The target is a bacterial FlgN family protein: MQEKKMDQLIQQLETYTECWKQFNYFVNLARTKKFGSEDEGQFLETKTVIVQQLESILASIEAGTPAKDEVLGLIGNAPSLRFLGEMNDSALRNLESQWHKLYIGWHSVLGQLKVQRQHLESKTIFGSMFEKKK

The starting design is a 77-residue minibinder: SEEEIAIQGKEYRDAYDKLRAQGYSSSEFAEILLQPGEEPLLYFLSGLPREEAERFLRENGIDLDVDEALRRLAALQ

Computed backbone of the complex, before any changes:
Amino acid sequence: MQEKKMDQLIQQLETYTECWKQFNYFVNLARTKKFGSEDEGQFLETKTVIVQQLESILASIEAGTPAKDEVLGLIGNAPSLRFLGEMNDSALRNLESQWHKLYIGWHSVLGQLKVQRQHLESKTIFGSMFEKKK
Amino acid sequence: SEEEIAIQGKEYRDAYDKLRAQGYSSSEFAEILLQPGEEPLLYFLSGLPREEAERFLRENGIDLDVDEALRRLAALQ
Repeated sequence: MQEKKMDQLIQQLETYTECWKQFNYFVNLARTKKFGSEDEGQFLETKTVIVQQLESILASIEAGTPAKDEVLGLIGNAPSLRFLGEMNDSALRNLESQWHKLYIGWHSVLGQLKVQRQHLESKTIFGSMFEKKK
Repeated sequence: SEEEIAIQGKEYRDAYDKLRAQGYSSSEFAEILLQPGEEPLLYFLSGLPREEAERFLRENGIDLDVDEALRRLAALQ
């Protein structure tokens, strides 16, 4: 039961890190200035998913980082592909740096969950070995 | 800004050590660094002893010289 909940959270975070990769794809697309209204819609959808899942994930992991304010700050600094495409190079590099720190932070959380999951599995296997010794 | 480079390099080094302790492979970390663009890789390499930086590049098949990486990082400033 605890293992099932942890597996679901790990899957949620793996999907979440993919959304974060998709966000960065759009930031780079904006840099090319070759995008249209469909791309804007997909970018908005990506940001919406990141924000919508944030509270649920933060409540489940209790890690303290990544910080909610940092995520919302990044999202707020990227209102559209058009806005990103009009940013100067220094400002866009700063936004990408903020993104990368958060992205690594999510991978750190995911890695910690996987370690905890392995620990939980080891305890279950160990318990089974005691039962079999009968 | 040499100070910024030193701070960022240390942060990536610390992240690497943490992820490796959590079971991430060197190649998994390299994939995270190269999402997309090379700036995170350049900062990471700047925070490593030369031999470790060369090992990381070799292990991950990255065709980049450490001295060239540091020159590129300096040029971004």

The site is a helical surface of the target, centred on Trp99, His100, Tyr103, Ile104, His107 and Ser108, with Asn24 alongside. The binder covers it mainly with its first two helices and the loop between them, while its Glu11 and Glu39 form salt bridges with the target's Lys101 and Arg93.

All structures here are models, and every outcome is predicted from them rather than measured. Each mutant is made from the running best and compared with it, and its swaps are carried forward only if it ranks higher.

## Mutant 1: Q8N and Q35F

Together, Q8N and Q35F rank lower than the start. The binder's Gln8 only grazes target Ser97 and Lys101, while its Gln35, in helix 2, lies against target Trp99 and Tyr103. Phenylalanine might seem suited to those aromatic neighbours, but the mutant cannot be placed reliably, and neither swap can be blamed alone.

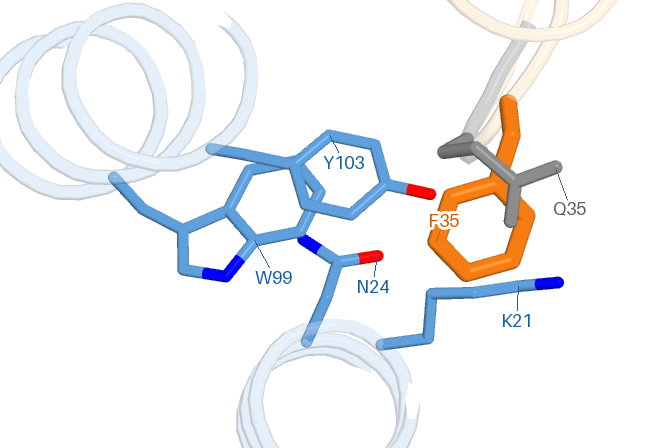
Q35F beside target Lys21, Asn24, Trp99 and Tyr103, with the old side chain gray, the new one orange and target residues blue. These views use one predicted model apiece and draw its polar contacts as dashes; only those that persist from model to model count as bonds in the text.

## Mutant 2: L19Y

L19Y ranks lower. Leu19, in binder helix 1, rests against target His107 and Ser108. With tyrosine there is no dependable model of the complex, perhaps because the larger ring is hard to accommodate.

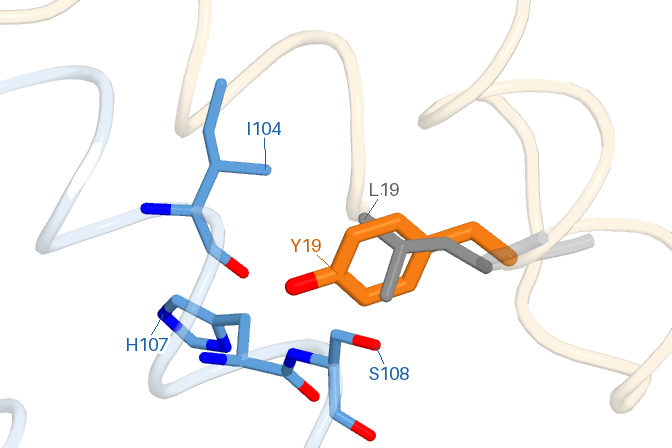
L19Y laid onto the earlier design's pose, near target Ile104, His107 and Ser108.

## Mutant 3: Q8E

Q8E leaves the ranking about level and is not kept. The new glutamate in helix 1 turns a glancing contact into a salt bridge with target Lys101, which already pairs with binder Glu11. Elsewhere, binder Pro36 gains contact with target Asn28, while binder Gln35 loses its backbone hydrogen bond to target Asn24. Gains and losses may cancel.

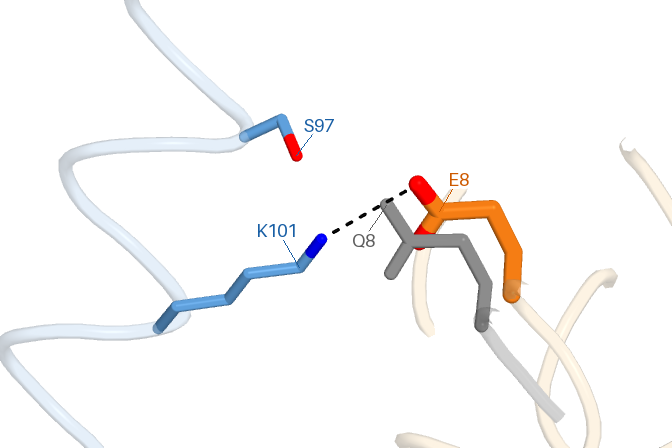
Q8E with target Ser97 and Lys101.

## Mutant 4: Q8L

With Q8L, the design ranks lower. Glutamine's light touch on target Ser97 and Lys101 gives way to an uncertain placement of the binder. A hydrophobic side chain may be a poor match for these polar neighbours.

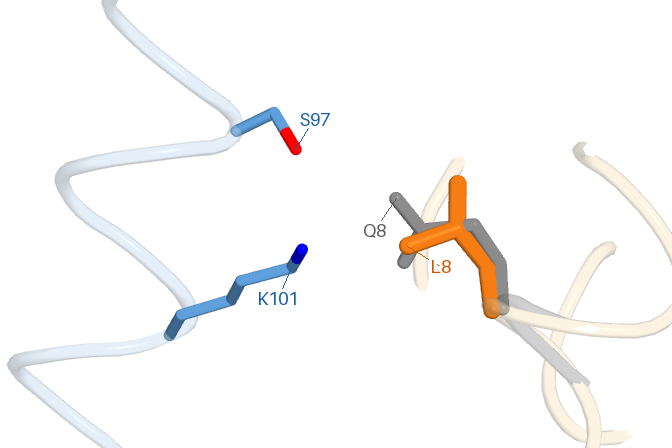
Q8L overlaid on the earlier pose, beside target Ser97 and Lys101.

## Mutant 5: P36H

The P36H mutant ranks lower. Pro36, in binder helix 2, only brushes target Asn24 and Asn28. Histidine adds bulk and removes proline's backbone constraint, but without a trustworthy pose the contacts cannot say whether either matters.

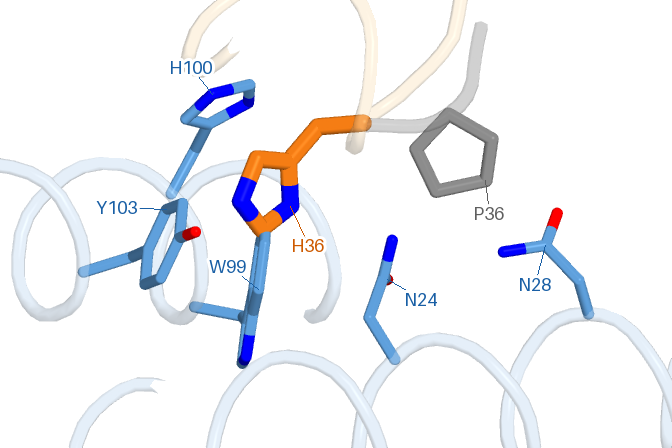
P36H on the earlier pose, among target Asn24, Asn28, Trp99, His100 and Tyr103.

## Mutant 6: E11Y and Y24Q

Pairing E11Y with Y24Q lowers the ranking. The first swap removes the charge that pairs with target Lys101, and the second removes a loop tyrosine that both leans on and hydrogen-bonds to target His107. Either loss could matter, and no reliable complex emerges.

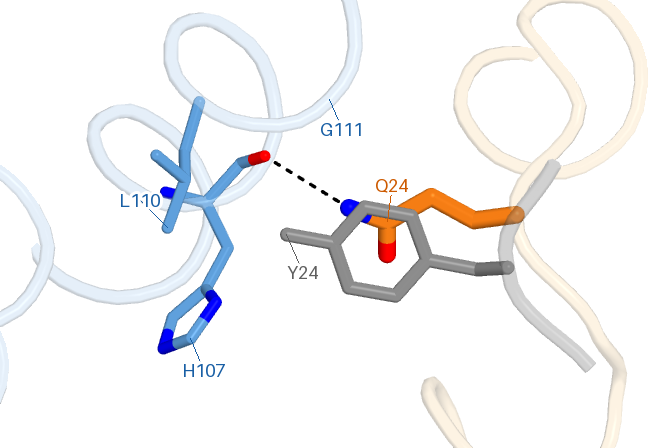
Y24Q beside target His107, Leu110 and Gly111.

## Mutant 7: A15D

A15D ranks higher and becomes the running best. Ala15, in binder helix 1, scarcely reaches target Ile104, whereas aspartate packs against it. Binder Gln35 also gains contact with target Lys21. Aspartate is an unusual partner for isoleucine and makes no salt bridge here, so its extra reach may be what helps.

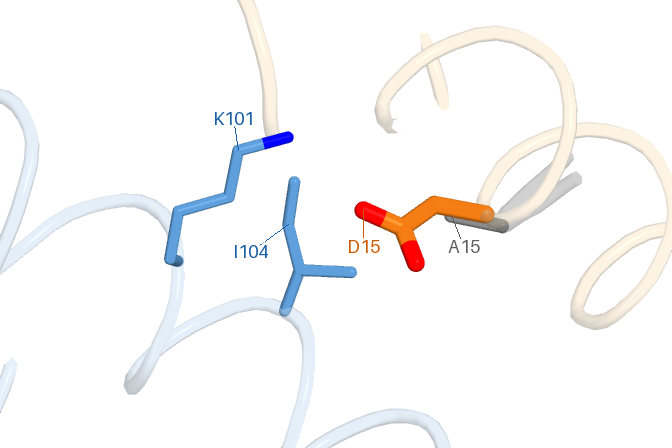
A15D with target Lys101 and Ile104.

## Mutant 8: Y24L

Y24L ranks far lower. The binder's Tyr24 lies against target His107 and hydrogen-bonds to its side chain and backbone, while the leucine mutant has no convincing pose. Leucine keeps hydrophobic bulk, which suggests that the ring, the hydroxyl or both are needed.

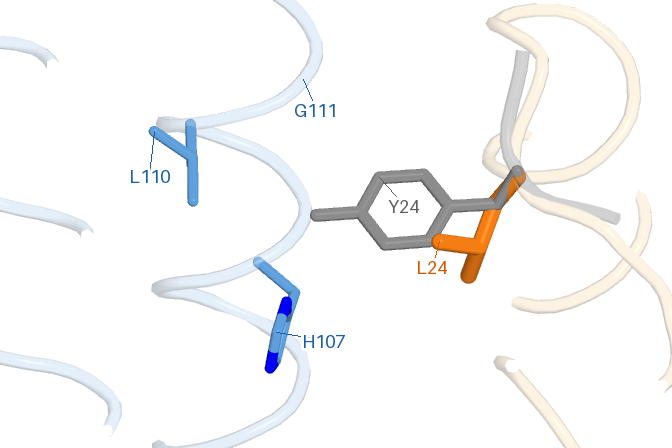
Y24L superimposed on the earlier pose, near target His107, Leu110 and Gly111.

## Mutant 9: Y12W

Y12W sends the design far lower in the ranking. Tyr12, in binder helix 1, sits against target Ile104, and with tryptophan the binder's placement becomes uncertain. Both residues are aromatic, but the broader indole may not fit.

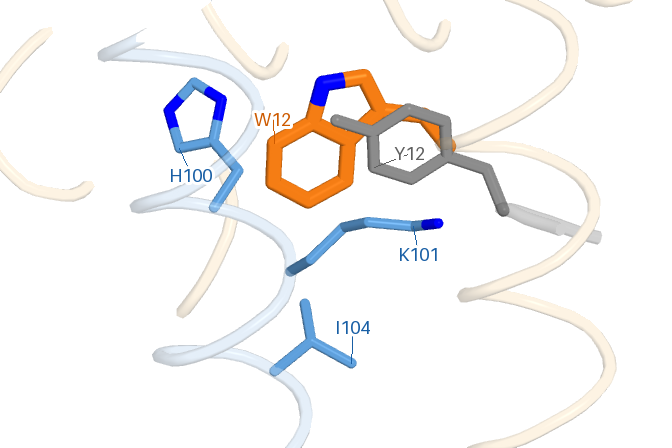
Y12W beside target His100, Lys101 and Ile104.

## Mutant 10: Q35M

Q35M ranks far higher and joins A15D in the running best. Like glutamine, methionine contacts target Lys21, Trp99 and Tyr103, and the backbone hydrogen bond to target Asn24 seen in the starting design returns. A flexible, nonpolar side chain probably suits the aromatic rings and the lysine's hydrocarbon stem better than an amide, which is costly to remove from water.

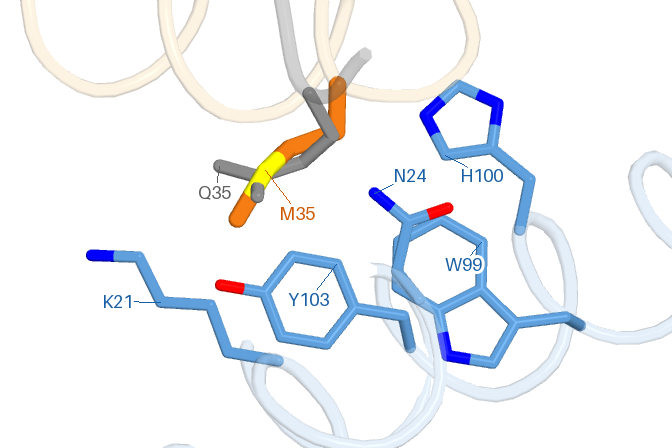
Q35M among target Lys21, Asn24, Trp99, His100 and Tyr103.

## Mutant 11: Y24Q and M35W

The combination of Y24Q and M35W ranks far lower. It removes the tyrosine that holds target His107 and enlarges the residue facing target Trp99 and Tyr103, leaving no dependable pose. The Y24L result makes the tyrosine's loss a suspect, though this mutant cannot separate the swaps.

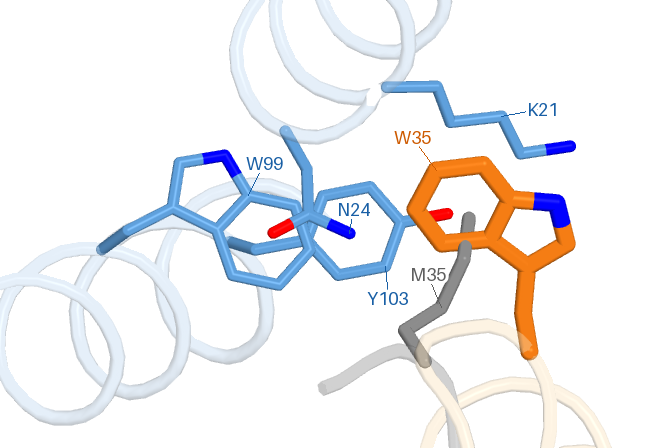
M35W with target Lys21, Asn24, Trp99 and Tyr103.

## Mutant 12: I32L

I32L ranks far lower. In binder helix 2, either isomer contacts target Tyr103 and His107 and makes a backbone hydrogen bond to target His100. Binder Tyr12 even gains contact with that same His100. The contacts do not explain the drop, although the side chain's exact shape may matter.

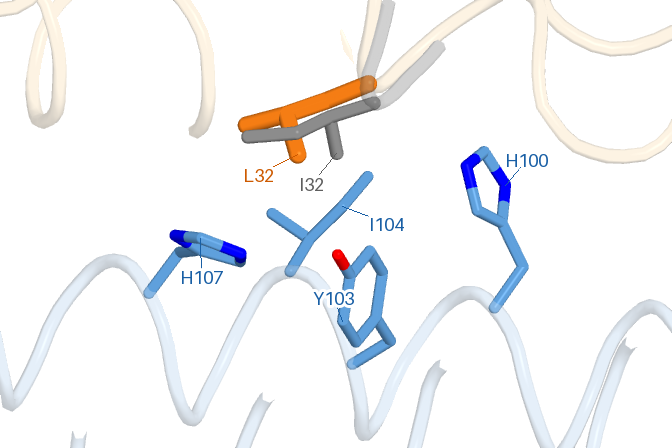
I32L beside target His100, Tyr103, Ile104 and His107.

## Mutant 13: P40H

P40H comes out lower than the running best. Pro40, in binder helix 3, rests on target His100. Histidine keeps that contact, reaches target Glu96 and Ser97, and hydrogen-bonds to the glutamate. Binder Tyr12, Leu19 and Gln22 gain contacts too, though Gln22 loses touch with target Val115. The additions may not make up for proline's compact, rigid ring.

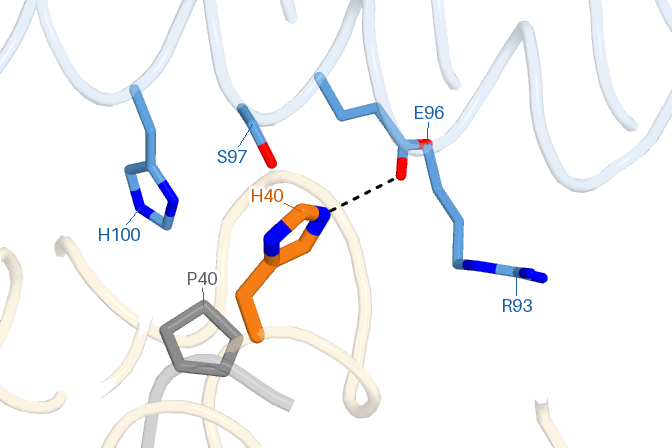
P40H near target Arg93, Glu96, Ser97 and His100.

## Mutant 14: I32V and P36A

Made together, I32V and P36A rank far lower. Both trim binder helix 2, where Ile32 meets target Tyr103 and His107 and Pro36 now lies against target Trp99 and His100. Lost packing is a plausible cause, but the pose is unreliable and each swap's share is unknown.

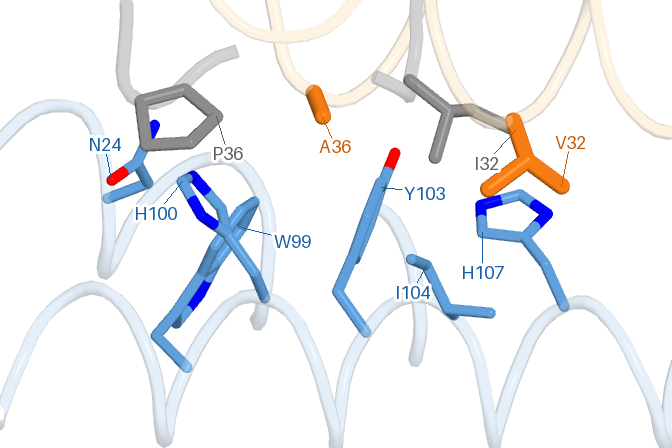
I32V and P36A with target Asn24, Trp99, His100, Tyr103, Ile104 and His107.

## Mutant 15: K18R and P36G

K18R with P36G ranks higher, and both enter the running best. In helix 1, arginine only skims target Ser108, as lysine does by this stage. Glycine gives up most of proline's contact with target Trp99 and His100, while binder Leu33 gains a backbone hydrogen bond to that histidine. Glycine may let helix 2 settle differently, but the credit belongs to the pair.

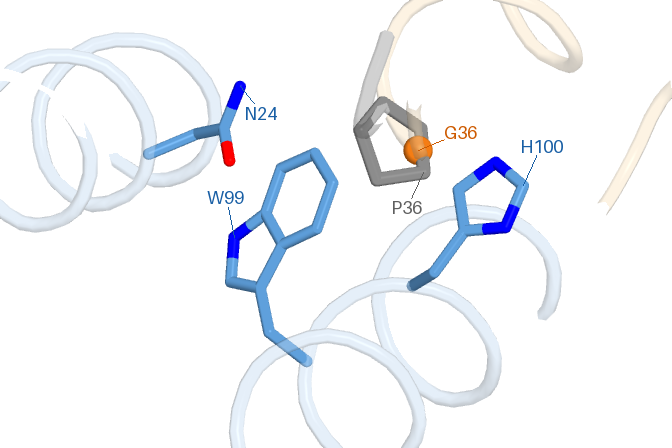
P36G beside target Asn24, Trp99 and His100.

## Mutant 16: P40Y

The ranking falls far lower with P40Y. Tyrosine keeps proline's contact with target His100, adds packing against target Ser97 and hydrogen-bonds to that serine's backbone. As with histidine, the new contacts do not account for the result, which may reflect a role for proline in shaping helix 3.

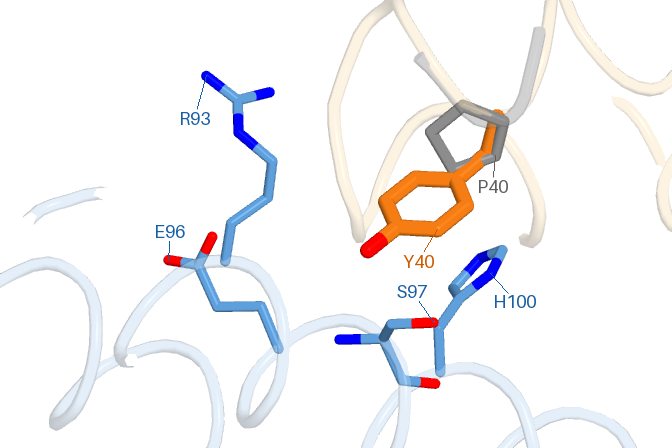
P40Y with target Arg93, Glu96, Ser97 and His100.

## Mutant 17: L19Y

On the current running best, L19Y ranks far lower. Tyrosine retains leucine's contacts with target His107 and Ser108 and adds a hydrogen bond to the backbone of target Ile104. However, binder Gln22 stops packing against that serine, and binder Tyr24 against that histidine. The larger ring seems to unsettle its neighbours.

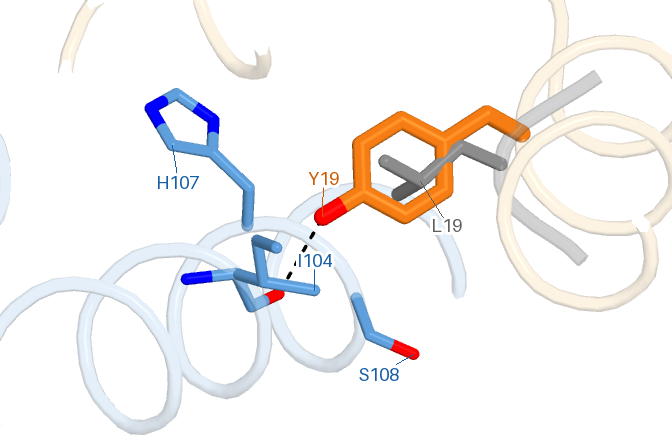
L19Y beside target Ile104, His107 and Ser108.

## Mutant 18: M35W

M35W alone ranks about the same, so methionine stays. Tryptophan packs against the same target residues, Lys21, Asn24, Trp99 and Tyr103. The backbone hydrogen bond to target Asn24 disappears, while binder Gly36 gains one to target His100. This tolerance points to Y24Q as the likelier problem in mutant 11, although the background differs.

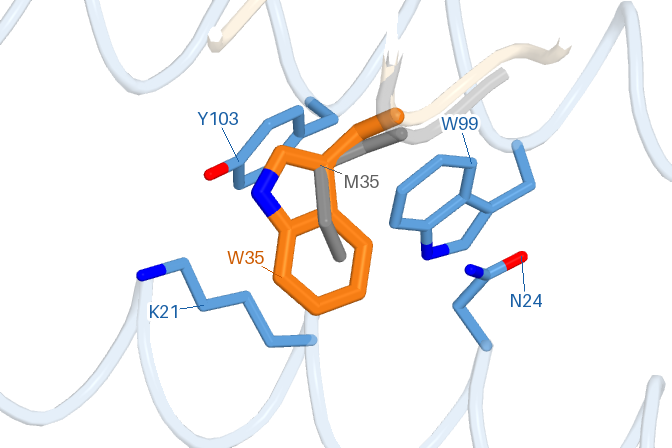
M35W among target Lys21, Asn24, Trp99 and Tyr103.

## The resulting design

The best design carries A15D, K18R, Q35M and P36G, ranks far higher than the start, and has a confidently predicted interface.

Its sequence is: SEEEIAIQGKEYRDDYDRLRAQGYSSSEFAEILLMGGEEPLLYFLSGLPREEAERFLRENGIDLDVDEALRRLAALQ

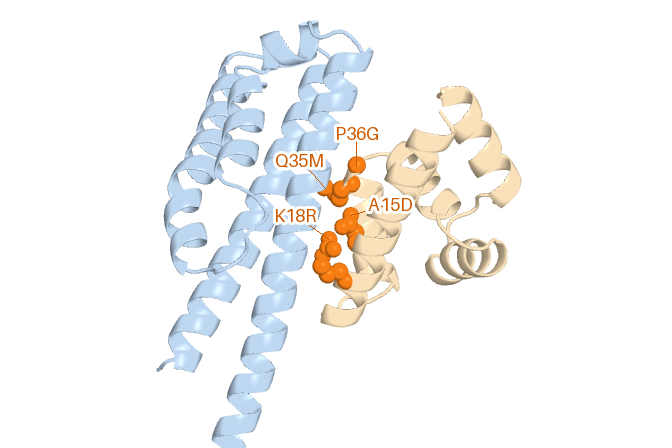
The whole final complex, with the target pale blue, the binder pale orange and side chains that differ from the start as orange spheres.

The predictions favor a binder that fits closely along the target helix from Trp99 to Gly111. At binder position 35, they favor a sizeable hydrophobic residue, methionine or tryptophan, against target Lys21, Trp99 and Tyr103. Around target His107, they favor binder Leu19, Tyr24 and Ile32, and against target Ile104, binder Tyr12 and Asp15. Proline is preferred at binder position 40, and glycine at 36 is supported only together with Arg18. The salt bridges from binder Glu11 and Glu39 and the hydrogen bonding from Gln22 persist, though none is tested alone.

The models argue against larger rings at binder positions 12, 19, 36 and 40, against leucine at the polar position 8, and against replacing Tyr24 or Ile32, even when a swap looks conservative or adds contacts.